# Substitutions in a nanobody against a HIT family protein

A leucine on a strand of the target, a HIT family protein from Geobacteraceae, lay among side chains from a nanobody's framework and all three of its CDR loops. Every structure and binding outcome described here was computed, and none was measured.

Target sequence: MLGFAKKCPFCSDEISHRILMEQGTVFAVEDLYPVTQGHLLVIPRRHTLDYFSMTDEERFDAQQMLLALREQIMRYDSTVQGFNIGVNCGPVAGQSILHAHIHLIPRREGIELFSRHFGYLGSSRS

Starting nanobody: EVQLLESGGGEVQPGGSLRLSCAASGFTVSDFPMSWYRQAPGKQREWVSTILRQGWPLYAESVKGRFTISRDNAKNTLYLQMSSLRAEDTAVYYCARIGPLGGLEDPDDDHSVWGQGTLVTVKP

Numbering runs sequentially along each chain and follows no antibody scheme. The leucine was target L20. On one side of it, the nanobody's CDR3 met target H17 and R18; on the other, CDR2 reached the target helix bearing Q72, I73 and Y76. Each mutant was made from the best nanobody so far, the incumbent, and compared with it.

## P57L, I98Q and G99D

Binder P57 rested on target Y76, I98 lay against target R18 and L20, and G99 shared a backbone hydrogen bond with target H17. Replacing all three was predicted to impair binding severely. The mutant had no reliable placement, so contacts could not identify the cause, although a polar group beside target L20 may have contributed.

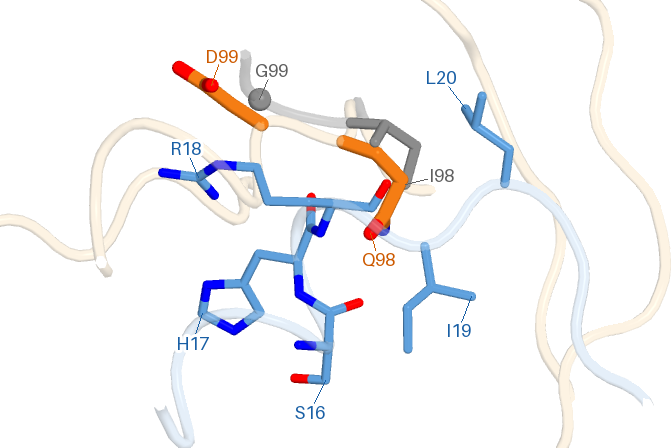
I98Q and G99D overlaid on the earlier pose, with old side chains gray, new ones orange and target residues S16 to L20 blue. Here and below, any dashes link polar atoms that lie close in one sampled model; the description keeps to bonds found in a majority of the models.

## L58W, L101Q and S112W

Binder L58 touched target L20, L69 and Q72, L101 touched target F10, and S112 hydrogen-bonded to the backbone of target H17. The mutant was predicted to bind far worse, and its orientation was uncertain. Two added tryptophans may have crowded the interface, but neither was tested alone.

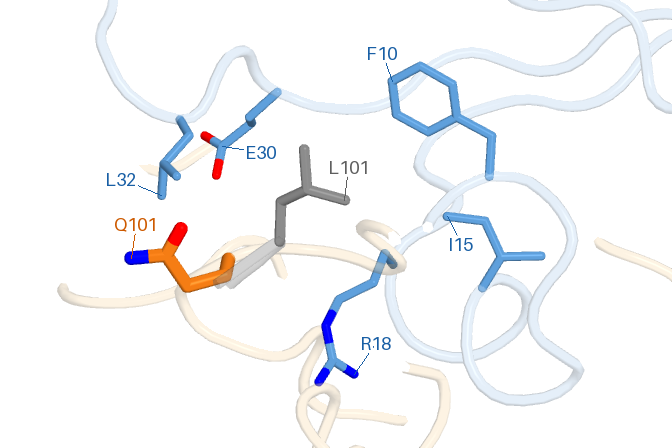
L101Q overlaid on the earlier pose near target F10, I15, R18, E30 and L32.

## G102L

G102 in CDR3 only grazed target L32. Leucine was expected to leave affinity about the same, and the starting design remained the incumbent. The larger residue still only brushed target L32, suggesting that it buried little extra surface, while binder W114 lost contact with target H17.

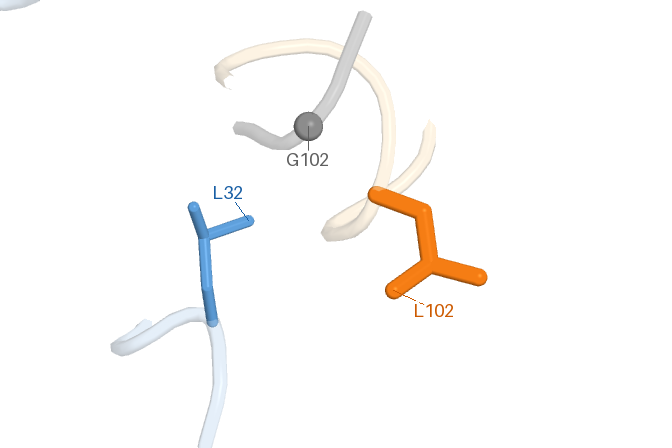
G102L beside target L32.

## Q54S, P57T and D109S

Binder Q54 and P57 met target Q37 and Y76, respectively, whereas D109 had no consistent partner. The result was a large predicted loss, with no dependable model of the complex. Proline restricts the backbone, so its removal may have loosened CDR2, though the three effects could not be separated.

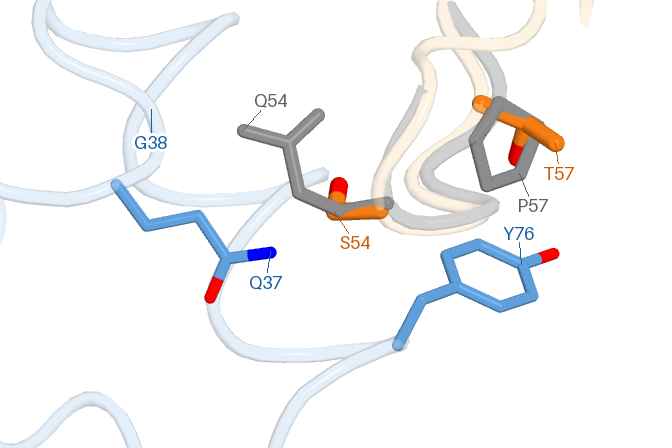
Q54S and P57T overlaid on the earlier pose near target Q37, G38 and Y76.

## T50S

T50 in CDR2 lay against target L20 and hydrogen-bonded to its backbone. Serine was predicted to improve binding, and this mutant became the incumbent. S50 preserved both interactions, so the contacts did not explain the gain. Removing threonine's methyl group perhaps eased the fit against the strand while keeping the hydroxyl.

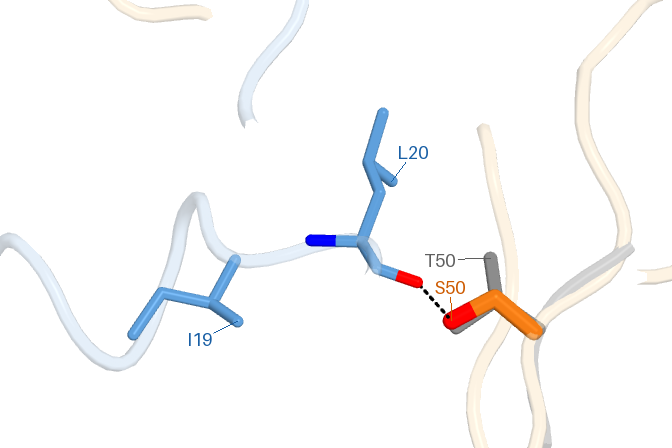
T50S beside target I19 and L20.

## P33F, R53K and P57R

Binder P33 touched target L20, R53 formed a salt bridge with target E30, and P57 touched target Y76. The combination was computed to be strongly unfavorable and yielded no trustworthy complex. Lysine kept the positive charge, but its shorter reach, or the exchange of two prolines for bulky residues, could have disturbed the fit.

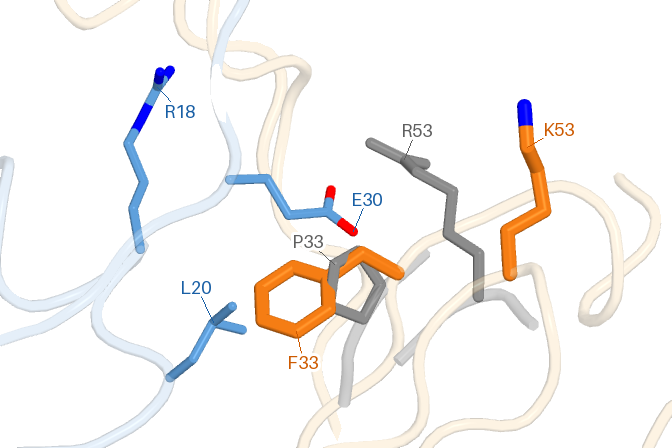
P33F and R53K with target R18, L20 and E30.

## L101P, D109S and H111Y

In CDR3, L101 contacted target F10 and R18, while D109 and H111 made no lasting contact. This mutant was predicted to bind better, and all three substitutions were carried forward.

P101 now lay against target E30 and L32; S109 and Y111 had no steady partners. Binder S112 gained a hydrogen bond to target H17, while I98 left target L20 and L104 left target I15 and R18. The loop appeared to have resettled, but no single substitution could be credited.

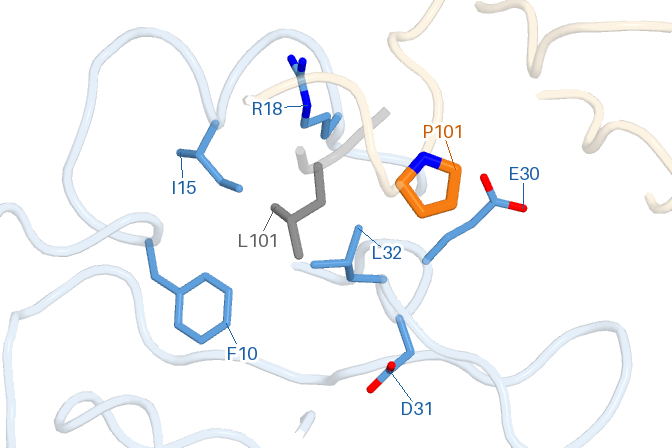
L101P among target F10, I15, R18, E30 and L32.

## D110L

Binder D110 had no regular contact with the target. Leucine produced a large predicted gain and joined the incumbent. L110 only skimmed target H17, but binder S112 added a backbone hydrogen bond to that histidine. With so little direct packing, the benefit plausibly came from removing a negative charge or from positioning the neighboring backbone better.

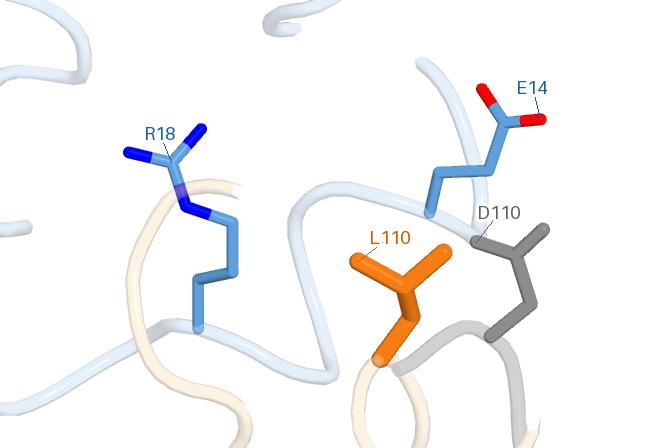
D110L with target E14 and R18.

## S35A, Y59D and L110V

Binder S35 and L110 lightly touched target I19 and H17, respectively, and the backbone of Y59 hydrogen-bonded to target Q72. Predicted binding was essentially unchanged, and the incumbent stayed. A35 had no steady contact, V110 still grazed target H17, and L58 gained contact with target M21. D59 kept the hydrogen bond, as suited an interaction made through the backbone.

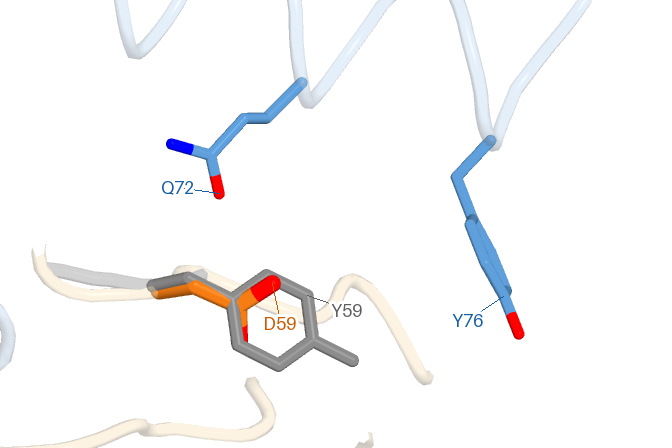
Y59D beside target Q72 and Y76.

## S50M, W56L and G102M

Binder S50 bonded to the backbone of target L20, and G102 brushed target L32. W56 nestled among target G38, I73, D77, V80 and P106, hydrogen-bonding to the aspartate. These substitutions were expected to reduce affinity greatly. No reliable arrangement emerged, but losing both the serine hydroxyl and the broad indole ring was a plausible cause.

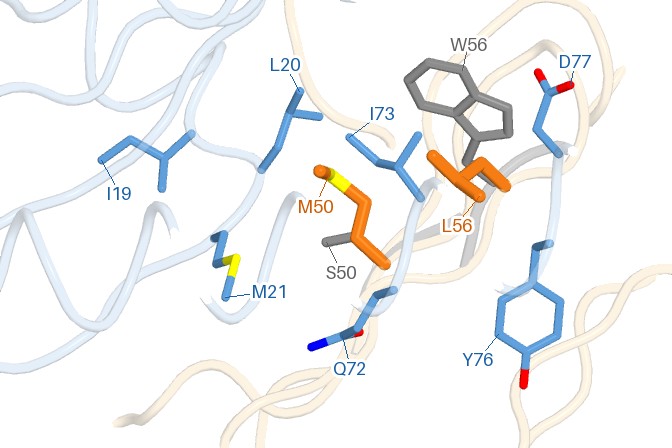
W56L and S50M overlaid on the earlier pose near target L20, I73, Y76 and D77.

## P101K

Binder P101 sat against target E30 and L32. Lysine was computed to be roughly neutral and was not retained. K101 found no stable partner, even in the acidic target E30, while binder P100 gained contact with target R18. The packing of P101 therefore seemed dispensable.

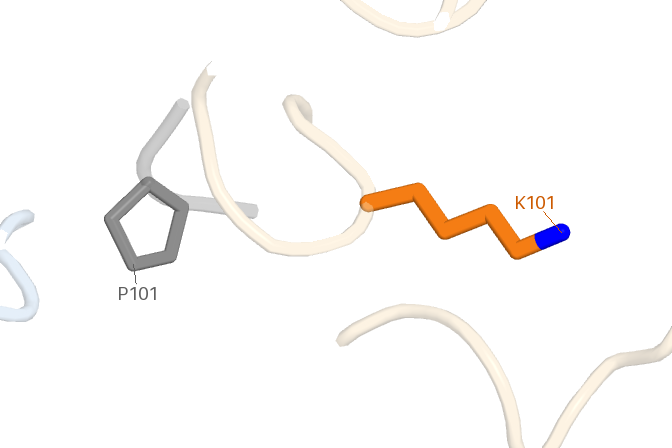
P101K, with the old binder overlaid on the new pose and no target residue near enough to draw.

## L52G

L52 in CDR2 pressed against target L20. With glycine there, the nanobody was predicted to bind far worse. G52 made no steady contact, and this isolated substitution suggested that hydrophobic packing between the two leucines mattered. Glycine's flexibility may have added to the cost.

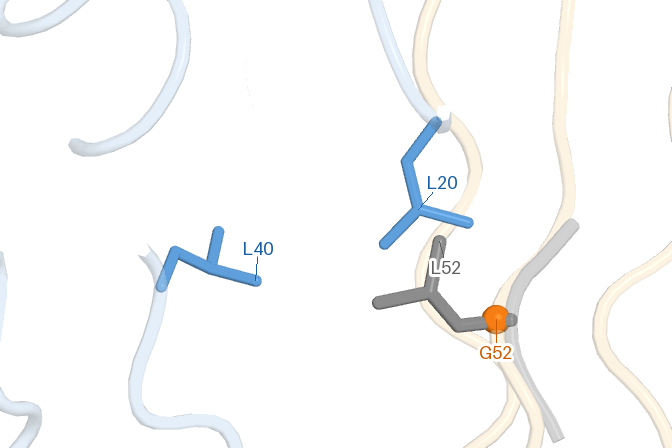
L52G with target L20 and L40.

## S112I

Binder S112 lay against target H17 and hydrogen-bonded to it through both backbone and side chain. Isoleucine made little difference to predicted affinity, so serine stayed. I112 kept the packing and the backbone bond, implying that the hydroxyl was unnecessary or that added nonpolar surface offset its loss.

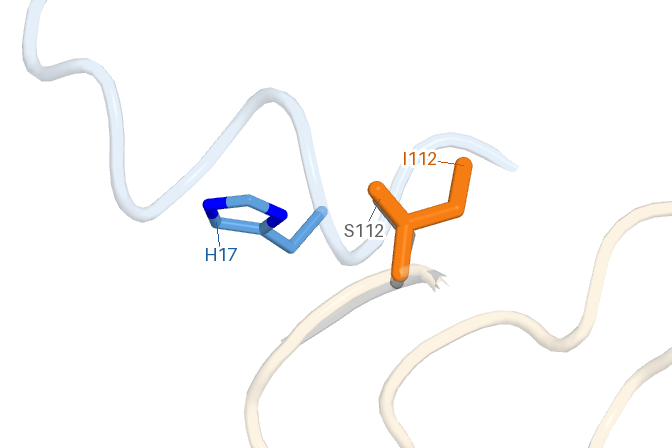
S112I beside target H17.

## W56I, P101Y and Y111L

Binder W56 occupied the patch around target I73 and D77, P101 touched target E30 and L32, and Y111 by now touched target H17. The mutant was predicted to bind worse.

I56 reached only target Q72 and I73, Y101 touched target E30, and L111 stayed on target H17. The backbone bond to target Q72 passed from binder Y59 to P57, and L58 gained target M21 and Q72. Losing the indole's reach and hydrogen bond probably contributed, though that change was not isolated.

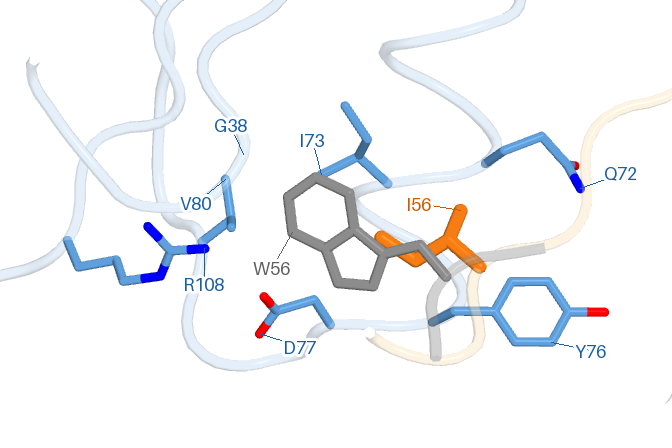
W56I among target G38, Q72, I73, D77 and V80.

## P33V, W56T and L58H

Binder P33 contacted target L20, W56 spanned the patch around target D77, and L58 contacted target L69. Together the substitutions were computed to be highly unfavorable. The complex could not be modelled with confidence; more polar residues at 56 and 58 may have suited these largely nonpolar partners poorly.

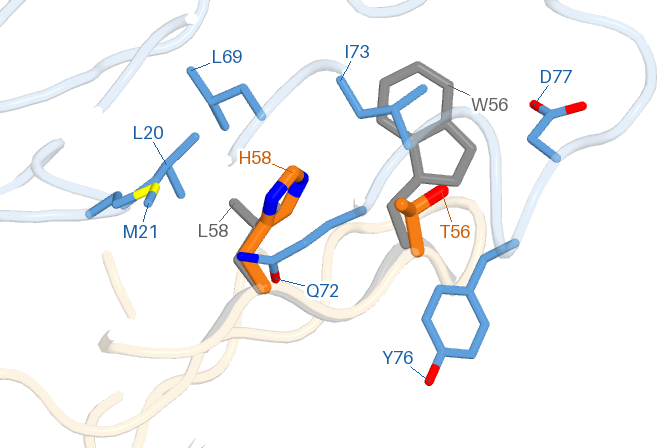
W56T and L58H overlaid on the earlier pose near target L20, L69, I73 and D77.

## P101W

The incumbent's P101 rested on target E30 and L32. Tryptophan was predicted to impair binding. Yet W101 touched target F10, I15, R18 and L32 and hydrogen-bonded to the backbone of target E30. Binder I98 also regained target L20, and the L110 backbone bonded to target R18. These added contacts did not explain the loss; accommodating the ring may have strained the loop.

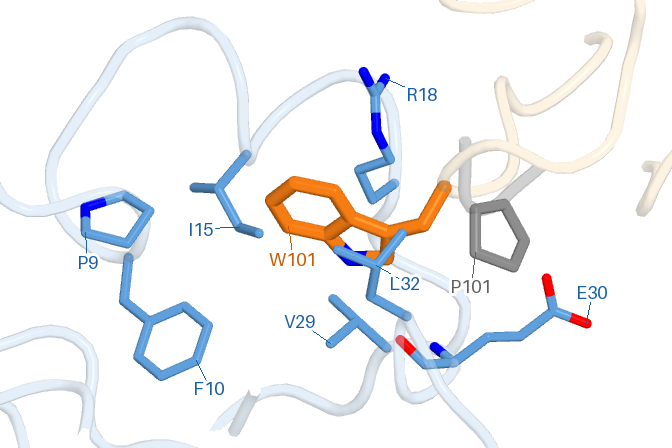
P101W among target F10, I15, R18, E30 and L32.

## P101R

Arginine replaced the same proline beside target E30 and L32. Affinity was expected to stay about level, and the incumbent was kept. Like lysine, R101 made no persistent contact. Binder I98 picked up target L20 and P100 picked up target L32, perhaps compensating for the proline.

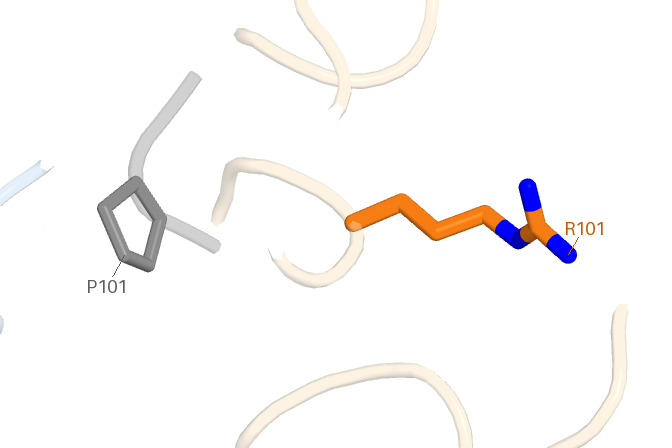
P101R, with the old binder overlaid on the new pose and no target residue near enough to draw.

## T50S, L101P, D109S, D110L and H111Y together

The best design carried these five substitutions. It was predicted to bind far better than the start, with a confidently modelled interface.

Final nanobody: EVQLLESGGGEVQPGGSLRLSCAASGFTVSDFPMSWYRQAPGKQREWVSSILRQGWPLYAESVKGRFTISRDNAKNTLYLQMSSLRAEDTAVYYCARIGPPGGLEDPDSLYSVWGQGTLVTVKP

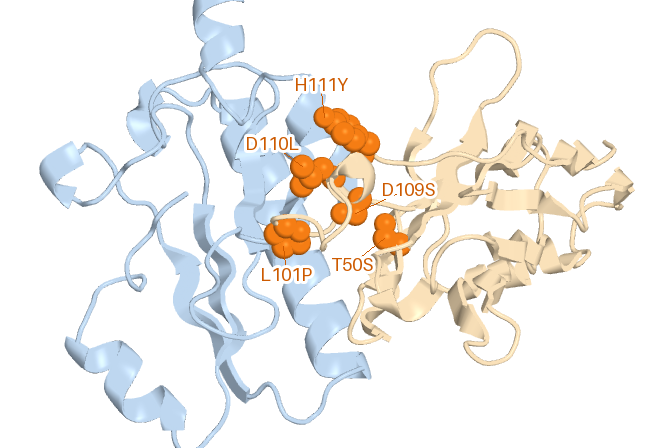
The final complex, with the target pale blue, the binder pale orange and side chains that differ from the start as orange spheres.

The predictions favored a nonpolar surround for target L20, supplied by binder P33, W47 and L52, with a small hydroxyl residue at 50 bonding to its backbone. The clearest evidence supported leucine at 52 and serine at 50. They also favored keeping W56, P57 and L58 along the target helix and adjoining loops, although these were changed only in combinations. Salt bridges from binder R53 and K64 to target E30 and E71 persisted, but were never tested alone.

In CDR3, the favored design held target H17 through the backbones of G99 and S112 and carried an aliphatic residue instead of aspartate at 110. Positions 101, 102 and 112 tolerated some variety. The predictions argued against stripping the side chain from 52, placing tryptophan at 101, or replacing several of the residues around target L20 and the helix at once.